Researcher: The target is a DDE-type integrase/transposase/recombinase from Actinomycetota.

Target sequence: MRSHYRRPDPADRLEHVAGDVVQCDLWFPAAKIPTGLREQVAVFPVLVMVAAHSRFITAVMLPSRTTADLLTGMWLLLSQQLGAVPRRLLWDNEAGIGRRGHLAAGLAQFCGTLATRLVQARPFDPETKGVVERANDYLETSFLPGRTFTSGQDFSGQLQHWLTRANQRTVRSLNARPVDLLPVDQAAMLALPPVAPVTGWDVSTRLPRDYYVRLDGNDYSVEPAVKSKAGSAD

Starting minibinder: RTKEDFIEAVVEILRKHPSYFGPREIRAWESYMEDLAEKFDLSEMVDIVSEFIRNMYDFDDDEGKEILRELEEVFRSF

This is the structural model for those sequences.
Amino acid sequence: MRSHYRRPDPADRLEHVAGDVVQCDLWFPAAKIPTGLREQVAVFPVLVMVAAHSRFITAVMLPSRTTADLLTGMWLLLSQQLGAVPRRLLWDNEAGIGRRGHLAAGLAQFCGTLATRLVQARPFDPETKGVVERANDYLETSFLPGRTFTSGQDFSGQLQHWLTRANQRTVRSLNARPVDLLPVDQAAMLALPPVAPVTGWDVSTRLPRDYYVRLDGNDYSVEPAVKSKAGSAD
Amino acid sequence: RTKEDFIEAVVEILRKHPSYFGPREIRAWESYMEDLAEKFDLSEMVDIVSEFIRNMYDFDDDEGKEILRELEEVFRSF
């Protein structure tokens, strides 16, 4: 019942224009991820970003859903998996991205560096995020069943292997494989910027390795006894 | 007080804040705490969950601060 007439955006629920939208969401898998600390397990958010035209799925496990980790994850996926920047990044009401019509601190600078726009979907409009919601359901029903994970690094490795295969399967509604359509998306996207956007973390040290090292072997503020038990993580 | 009582107390708080926690996310939290309950005693479980949830979110708006107050009361009561 929400008014579609308040959006100037054309209805794109029938098809998606190449290079226009990457749909973004967080997925909290019901999976046991060993931390390396006294048999503790953890659950971490997985950032899922799907190019709506090609249905090409990218994903990375994050150490948290704070704004800094969301920015770091988005840059990782854009720079290393999509290879280009869409005209729009579509999010829902994720607190780390923004609330009440205001972007979280750092988002405007991030989007400005990428020359992209971040759009938050209206509540109760399921057609605006249907592509990423289907990708999350696919991860839940096809990636997780029957898998066990020995570490966050192992989860990430298994996920990336599965994503390669997932992007090679024929999507029935497209009669095409996402991997074959990705170049069409990329050609219609913006080039990666010459300078990485500010995220609050160094991608090469934060994701995926730095968070797992902090869970396994401590940061500098954690007690030596815990570090010596997990000791070889350095 | 039981580990099951603790899980339900935490889940009840999450359900009161649907703008913060979706149904799939709540099920992930529930499954996570059930796995901890198999391996740790109640006081260990409370400490682990308390540290993990505080680091998972910013909790920096008015609703986030309310969520954190509610969770802290549960953690103290177990």
């Amino acid at each position: 019942m929400r008014s579609h007439y308040r959006r100037p955006d054309p209805a794109d629920r029938l098809e998606h224009v190449a290079g226009d939208v990457v749909q973004c969401d967080l997925w909290f898998p019901a999976a046991k991820i060993p931390t390396g600390l006294r048999e503790q397990v953890a659950v971490f958010p997985v950032l899922v970003m799907v190019a709506a035209h090609s249905r090409f799925i990218t994903a990375v496990m994050l150490p948290s859903r704070t704004t800094a980790d969301l920015l770091t994850g988005m840059w990782l996926l854009l720079s290393q998996q999509l290879g280009a920047v869409p005209r729009r990044l579509l999010w829902d009401n994720e607190a780390g991205i923004g609330r009440r019509g205001h972007l979280a601190a750092g988002l405007a600078q991030f989007c400005g560096t990428l020359a992209t726009r971040l759009v938050q979907a209206r509540p109760f409009d399921p057609e605006t995020k249907g592509v990423v919601e289907r990708a999350n359901d696919y991860l839940e029903t096809s990636f997780l069943p029957g898998r066990t994970f020995t570490s966050g690094q192992d989860f990430s490795g298994q996920l990336q292997h599965w994503l390669t295969r997932a992007n090679q399967r024929t999507v029935r509604s497209l009669n095409a494989r996402p991997v074959d359509l990705l170049p069409v998306d990329q050609a219609a996207m913006l080039a990666l910027p010459p300078v990485a956007p500010v995220t609050g973390w160094d991608v090469s040290t934060r994701l995926p390795r730095d968070y797992y090292v902090r869970l396994d072997g401590n940061d500098y503020s954690v007690e030596p006894a815990v570090k010596s038990k997990a000791g070889s993580a350095d | 007080r039981t580990k099951e009582d603790f899980i339900e107390a935490v889940v009840e708080i999450l359900r009161k804040h649907p703008s913060y926690f979706g149904p799939r996310e709540i099920r992930a939290w529930e499954s996570y705490m059930e796995d901890l309950a198999e391996k740790f005693d109640l006081s260990e479980m409370v400490d682990i969950v308390s540290e993990f949830i505080r680091n998972m979110y910013d909790f920096d708006d008015d609703e986030g601060k309310e969520i954190l107050r509610e969770l802290e009361e549960v953690f103290r009561s177990f």

Modeller: All structures and binding effects discussed here are computed predictions, not measurements.

Researcher: The first step is M56Q, in the binder's third helix. What happens?

Modeller: It is predicted to be neutral, so Met56 stays. Methionine lies against the target's Phe44, Pro45, Ser64 and Arg65, with a backbone-to-backbone hydrogen bond to Arg65. Glutamine keeps that bond and the Ser64 contact, and hydrogen-bonds to the backbone of target Pro63, which may offset the lost packing.

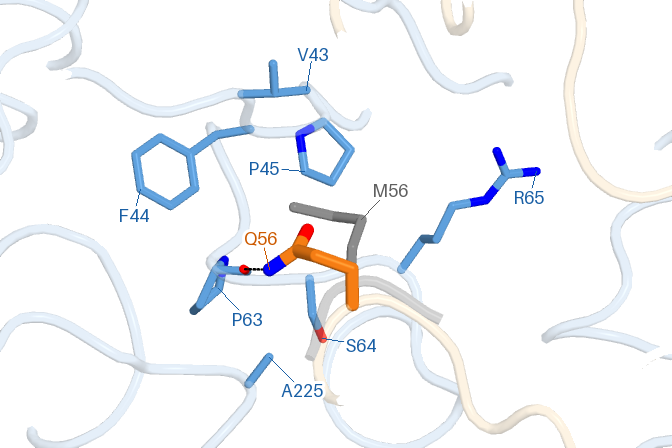
M56Q near target Phe44, Pro63 and Arg65, with the old side chain gray, the new one orange and target residues blue. These views use one predicted model apiece and draw its polar contacts as dashes; the text goes by what most predictions agree on, which may be fewer bonds.

Researcher: What about M56I?

Modeller: Computed binding goes down, and the binder can no longer be placed reliably. Isoleucine is hydrophobic too, but it branches close to the backbone and may not fit where the longer, more flexible methionine and glutamine do.

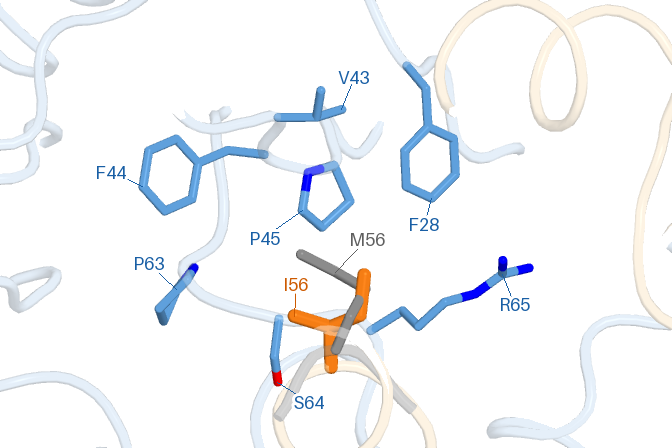
M56I beside target Phe44, Pro45 and Arg65.

Researcher: And M56S?

Modeller: This is also predicted to weaken binding, with the pose again uncertain. Serine is probably too short to span the target loops that methionine touches. The starting sequence remains the best design so far.

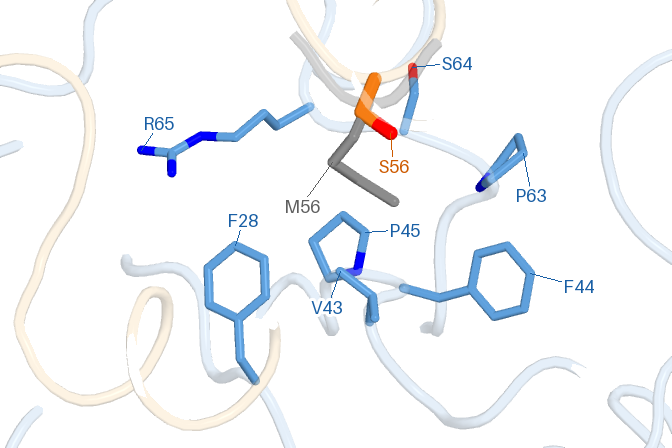
M56S with target Phe44, Pro45 and Ser64.

Researcher: What does A28R do in the second helix?

Modeller: It is predicted to be deleterious. The binder's Ala28 only grazes target Phe28 and Val43. A long, charged side chain may be hard to accommodate beside those nonpolar groups, though there is no dependable pose to confirm it.

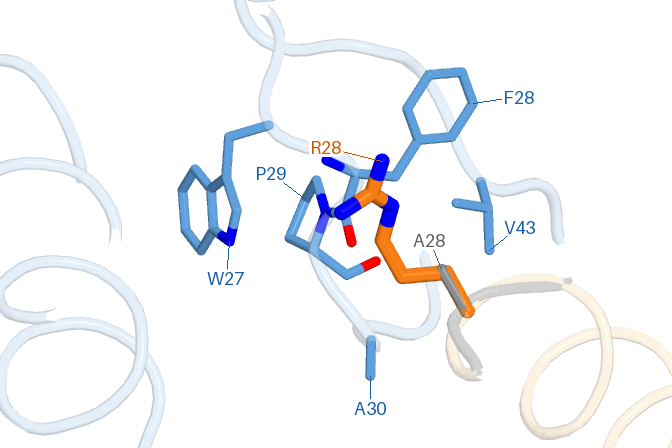
A28R laid onto the earlier design's pose, near target Phe28 and Val43.

Researcher: How does Y32D+K39R fare, in the same helix?

Modeller: Computed binding drops. The binder's Tyr32 rests on target Val41, Ala42 and Val43, while its Lys39 just brushes target Glu39 and Val41. The variant's placement is unclear. Swapping a ring for a charge on that hydrophobic stretch is a plausible cause, but neither mutation is tested alone.

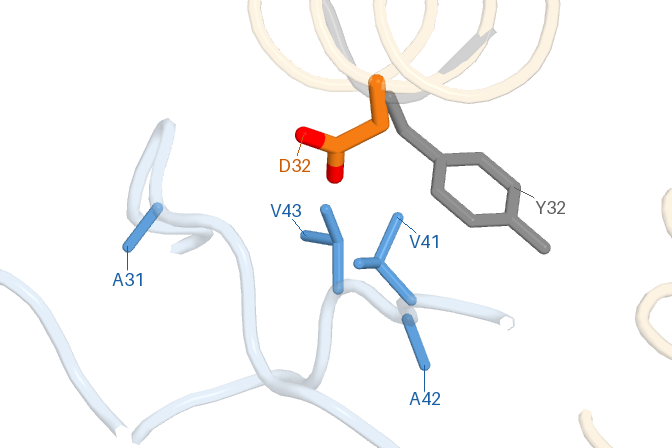
Y32D laid onto the earlier pose, beside target Val41, Ala42 and Val43.

Researcher: And D35N, a turn along from the binder's Tyr32?

Modeller: It is predicted to weaken binding, so it is not kept. The binder's Asp35 sits against target Lys32 and forms a salt bridge with it. Asparagine has a similar shape without the charge, but it gives no trustworthy pose, so the cause stays open.

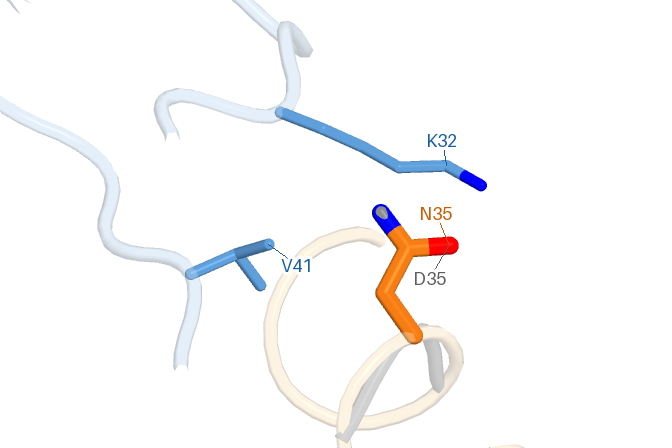
D35N laid onto the earlier pose, with target Lys32 and Val41.

Researcher: What comes of Y20W+E63Q?

Modeller: Computed binding is essentially unchanged, and neither is adopted. In the binder's loop, Trp20 lies against target Ala95 and Arg99 as tyrosine does, and adds a backbone hydrogen bond to target Arg65. Binder residue 63, in the fourth helix, only skims Arg99 in either form.

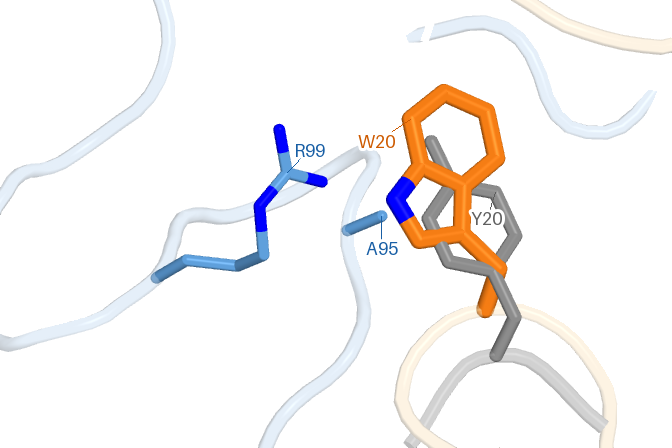
Y20W next to target Ala95 and Arg99.

Researcher: What about D35W+D58T?

Modeller: The pair is predicted to be deleterious. It replaces both the binder's partner for target Lys32 and its loop residue Asp58, which touches target Thr66 and hydrogen-bonds to the backbone of Thr67. The new contacts cannot be modelled reliably, and either mutation could be responsible.

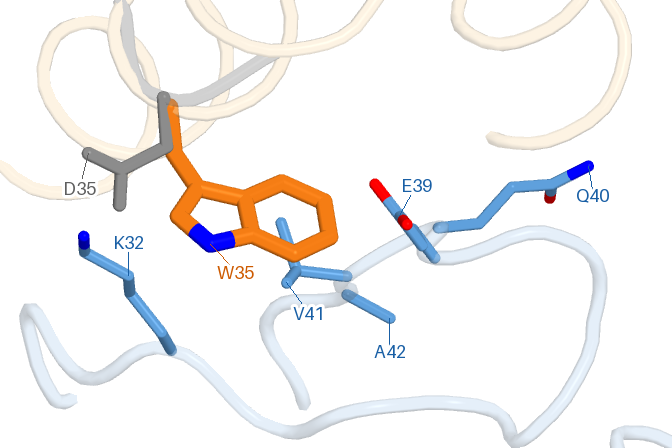
D35W laid onto the earlier pose, near target Lys32, Gln40 and Val41.

Researcher: And D35G alone?

Modeller: It is predicted to be neutral, and the starting design stays. Glycine loses the salt bridge and hardly reaches target Gln40. Elsewhere, the binder's Met56 stops packing against target Arg65, while its Ile48 gains packing and its Glu51 a salt bridge with target Arg38, perhaps in compensation. The Lys32 bridge thus looks dispensable, and lost charge alone does not explain D35N.

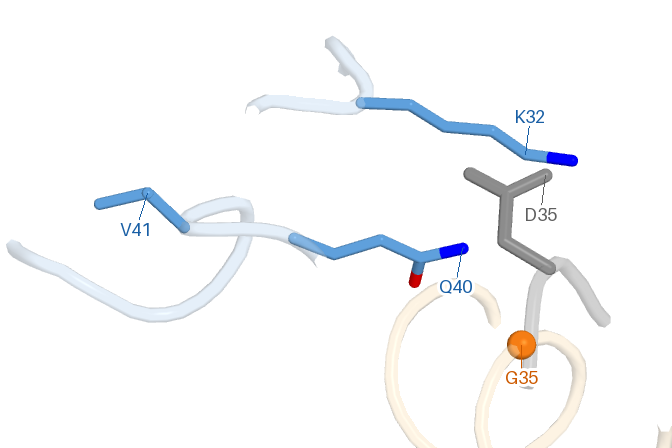
D35G with target Lys32, Gln40 and Val41.

Researcher: The next step is S31F+F52H, in the second and third helices. What is the result?

Modeller: It is predicted to strengthen binding greatly, and becomes the best design so far. The binder's Ser31 has no consistent contact, whereas Phe31 covers target Ala30, Ala31 and Lys32. Binder His52 keeps phenylalanine's contacts with target Ala42 and Val43, loses Phe44, and hydrogen-bonds to the Val43 backbone. The binder's Ser19 also gains a hydrogen bond to target Arg99. One ring probably buries more nonpolar surface while the other satisfies a polar backbone group, but their contributions cannot be separated.

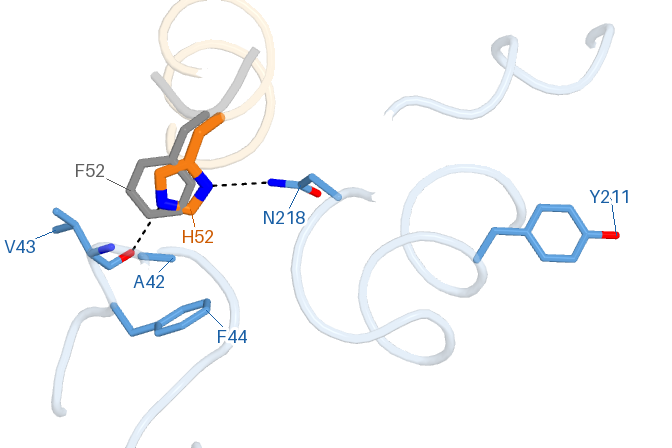
F52H beside target Ala42, Val43 and Phe44.

Researcher: On that new background, what does D35Y do?

Modeller: Computed binding holds level, so Asp35 is retained. Here the aspartate bridges to target Lys32 and touches Val41, while tyrosine packs against both. The binder's His52 picks up target Phe44, and its Lys39 loses a hydrogen bond to the backbone of target Glu39. Packing seems able to stand in for the charge pair.

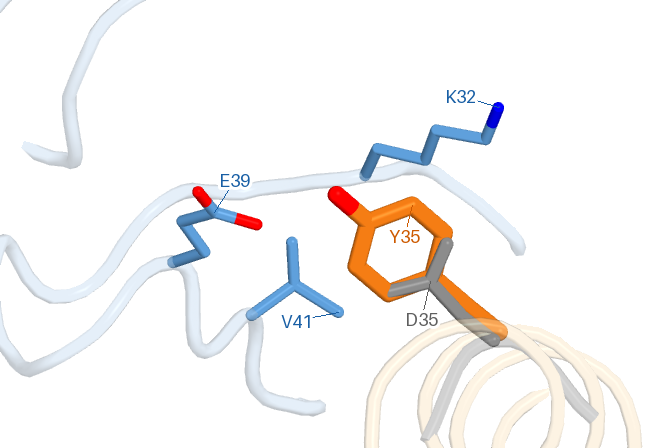
D35Y near target Lys32, Glu39 and Val41.

Researcher: How about A28K+I48A?

Modeller: Computed binding falls steeply. In the best design so far, Ala28 nestles against target Phe28 and Val43, and the third helix's Ile48 meets target Gln40. The variant docks differently, with Lys28 forming a salt bridge to target Asp25 and a hydrogen bond to the Leu26 backbone, and Ala48 scarcely reaching target Val43. Lysine may not fit the original site, as suspected for arginine, though trimming Ile48 could also matter.

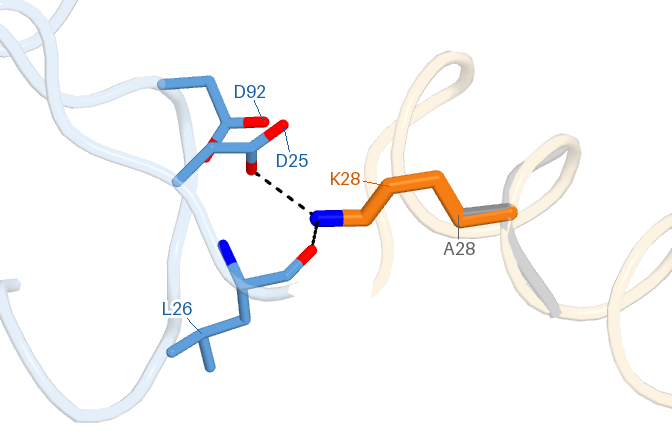
A28K with target Asp25 and Leu26, the old binder laid onto the new pose.

Researcher: What does E25M do in the second helix?

Modeller: The prediction is neutral, and Glu25 stays. Glutamate touches target Phe28 and forms a salt bridge with Arg65, whereas methionine packs against both. The binder's Met56 also gains packing with target Phe28, and its Asp61 with target Arg99, which may balance the lost bridge.

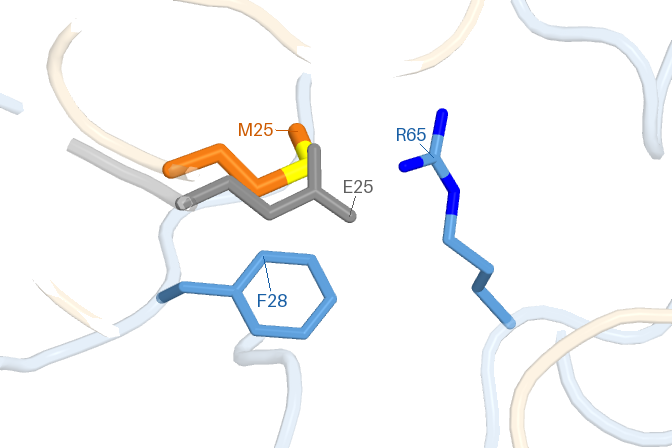
E25M with target Phe28 and Arg65.

Researcher: And R24K+F31E, in that helix too?

Modeller: Together they are predicted to weaken binding. The binder's Arg24 forms a salt bridge with target Asp137, but lysine merely brushes target Phe28 and Glu140. Binder Glu31 only skims target Ala30 and Lys32, where the ring sat closely. The binder's Trp29 loses target Val43, although its His52 gains Phe44. Both mutations give up contacts, so neither can take the blame alone.

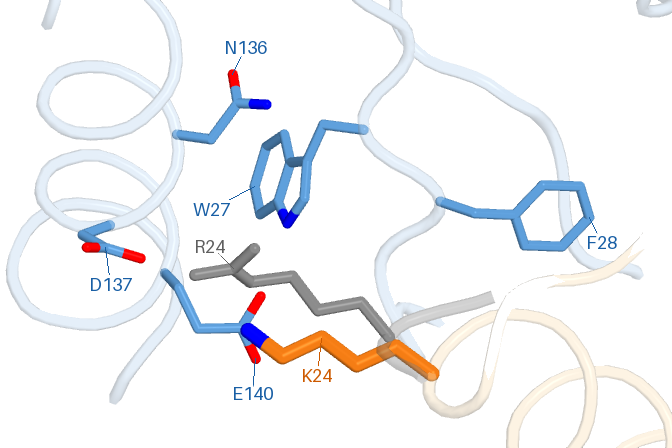
R24K near target Phe28, Asp137 and Glu140.

Researcher: What happens with A28G?

Modeller: Computed binding goes down, so alanine stays. Its snug contact with target Phe28 and Val43 becomes a glancing one. The binder's Ser19 and Tyr20 lose their hold on target Arg99, although its His52 and Met56 gain target Phe44 and Phe28, respectively. Alanine's methyl group seems to fill a space too tight for long side chains, and glycine may also loosen the helix.

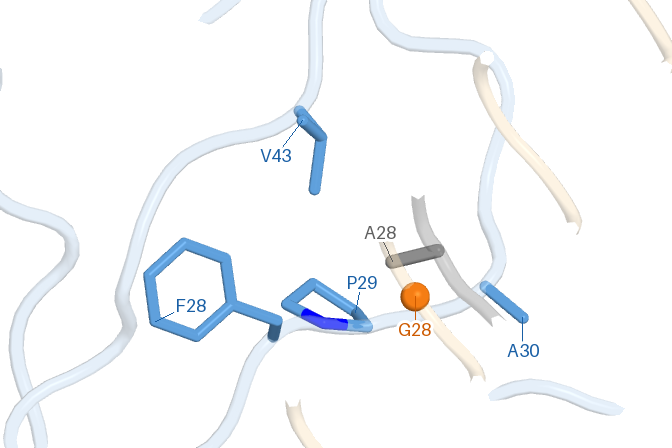
A28G beside target Phe28, Pro29 and Val43.

Researcher: What about E51D, in the third helix?

Modeller: It is predicted to be neutral and is not carried forward. Neither side chain makes lasting contact with the target here, and the charge is conserved, which probably explains the tolerance.

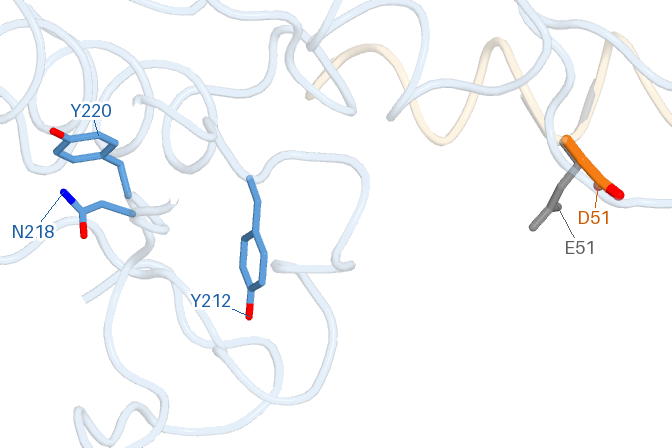
E51D with target Tyr212, Asn218 and Tyr220.

Researcher: And Y20S, back in the binder's loop?

Modeller: It is predicted to be beneficial and joins the best design so far. Serine gives up tyrosine's packing against target Ala95 and Arg99, keeps the backbone hydrogen bond to target Arg65 present in this background, and hydrogen-bonds to Arg99. The binder's His52 also gains target Phe44, but that occurs in neutral and deleterious variants too. A small polar partner for Arg99 is the likelier explanation.

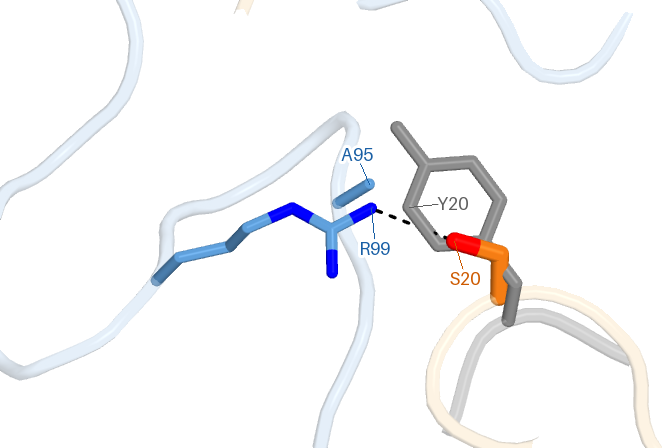
Y20S next to target Ala95 and Arg99.

Researcher: From there, what does S20F+R24W do?

Modeller: It is predicted to weaken binding severely, and is discarded. The binder takes a different pose, in which its Phe20 has no stable contact and serine's hydrogen bonds are gone. Its Trp24 trades the salt bridge with target Asp137 for packing against target residues including Phe44, Met61, Pro63 and Tyr211. That new packing apparently fails to repay what is lost, though each mutation's share is unknown.

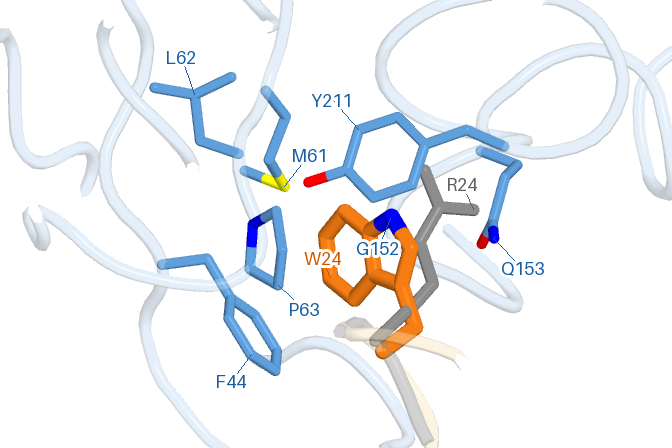
R24W with target Phe44, Met61, Pro63 and Tyr211, the old binder laid onto the new pose.

Researcher: Which design is best overall?

Modeller: The one carrying Y20S+S31F+F52H. It has a confidently modelled interface and is predicted to bind far better than the start.

Final sequence: RTKEDFIEAVVEILRKHPSSFGPREIRAWEFYMEDLAEKFDLSEMVDIVSEHIRNMYDFDDDEGKEILRELEEVFRSF

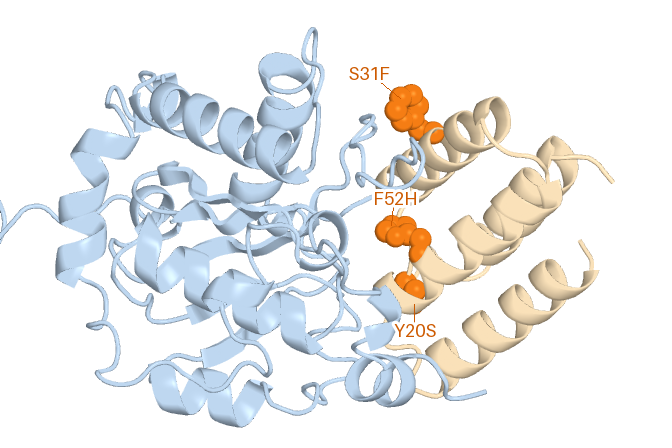
The whole final complex, target pale blue and binder pale orange, with side chains that differ from the start as orange spheres.

Researcher: So what does this target want from a binder?

Modeller: The predictions favor close packing against its loops. On the binder, that means aromatic rings at 31 and 32, over the target's Ala30 to Lys32 and Val41 to Val43, and alanine at 28 against target Phe28. Histidine at 52, introduced together with Phe31, both packs and bonds to the target backbone. Position 56 suits a long, flexible side chain such as methionine or glutamine.

Around that core, they favor polar partners: binder Ser19, Ser20, Asp61 and Glu63 for target Arg99, binder Arg24 for target Asp137, and binder Asp58 for target Thr67, although only Ser20 is tested on its own. Binder positions 25 and 51 tolerate the mutations tried, and 35 accepts glycine or tyrosine.

The predictions argue against isoleucine or serine at binder position 56, glycine or long basic residues at 28, and asparagine at 35. Less certainly, because the evidence comes from paired mutations, they also disfavor acidic residues at 31 or 32 and replacing the binder's Arg24 or Asp58.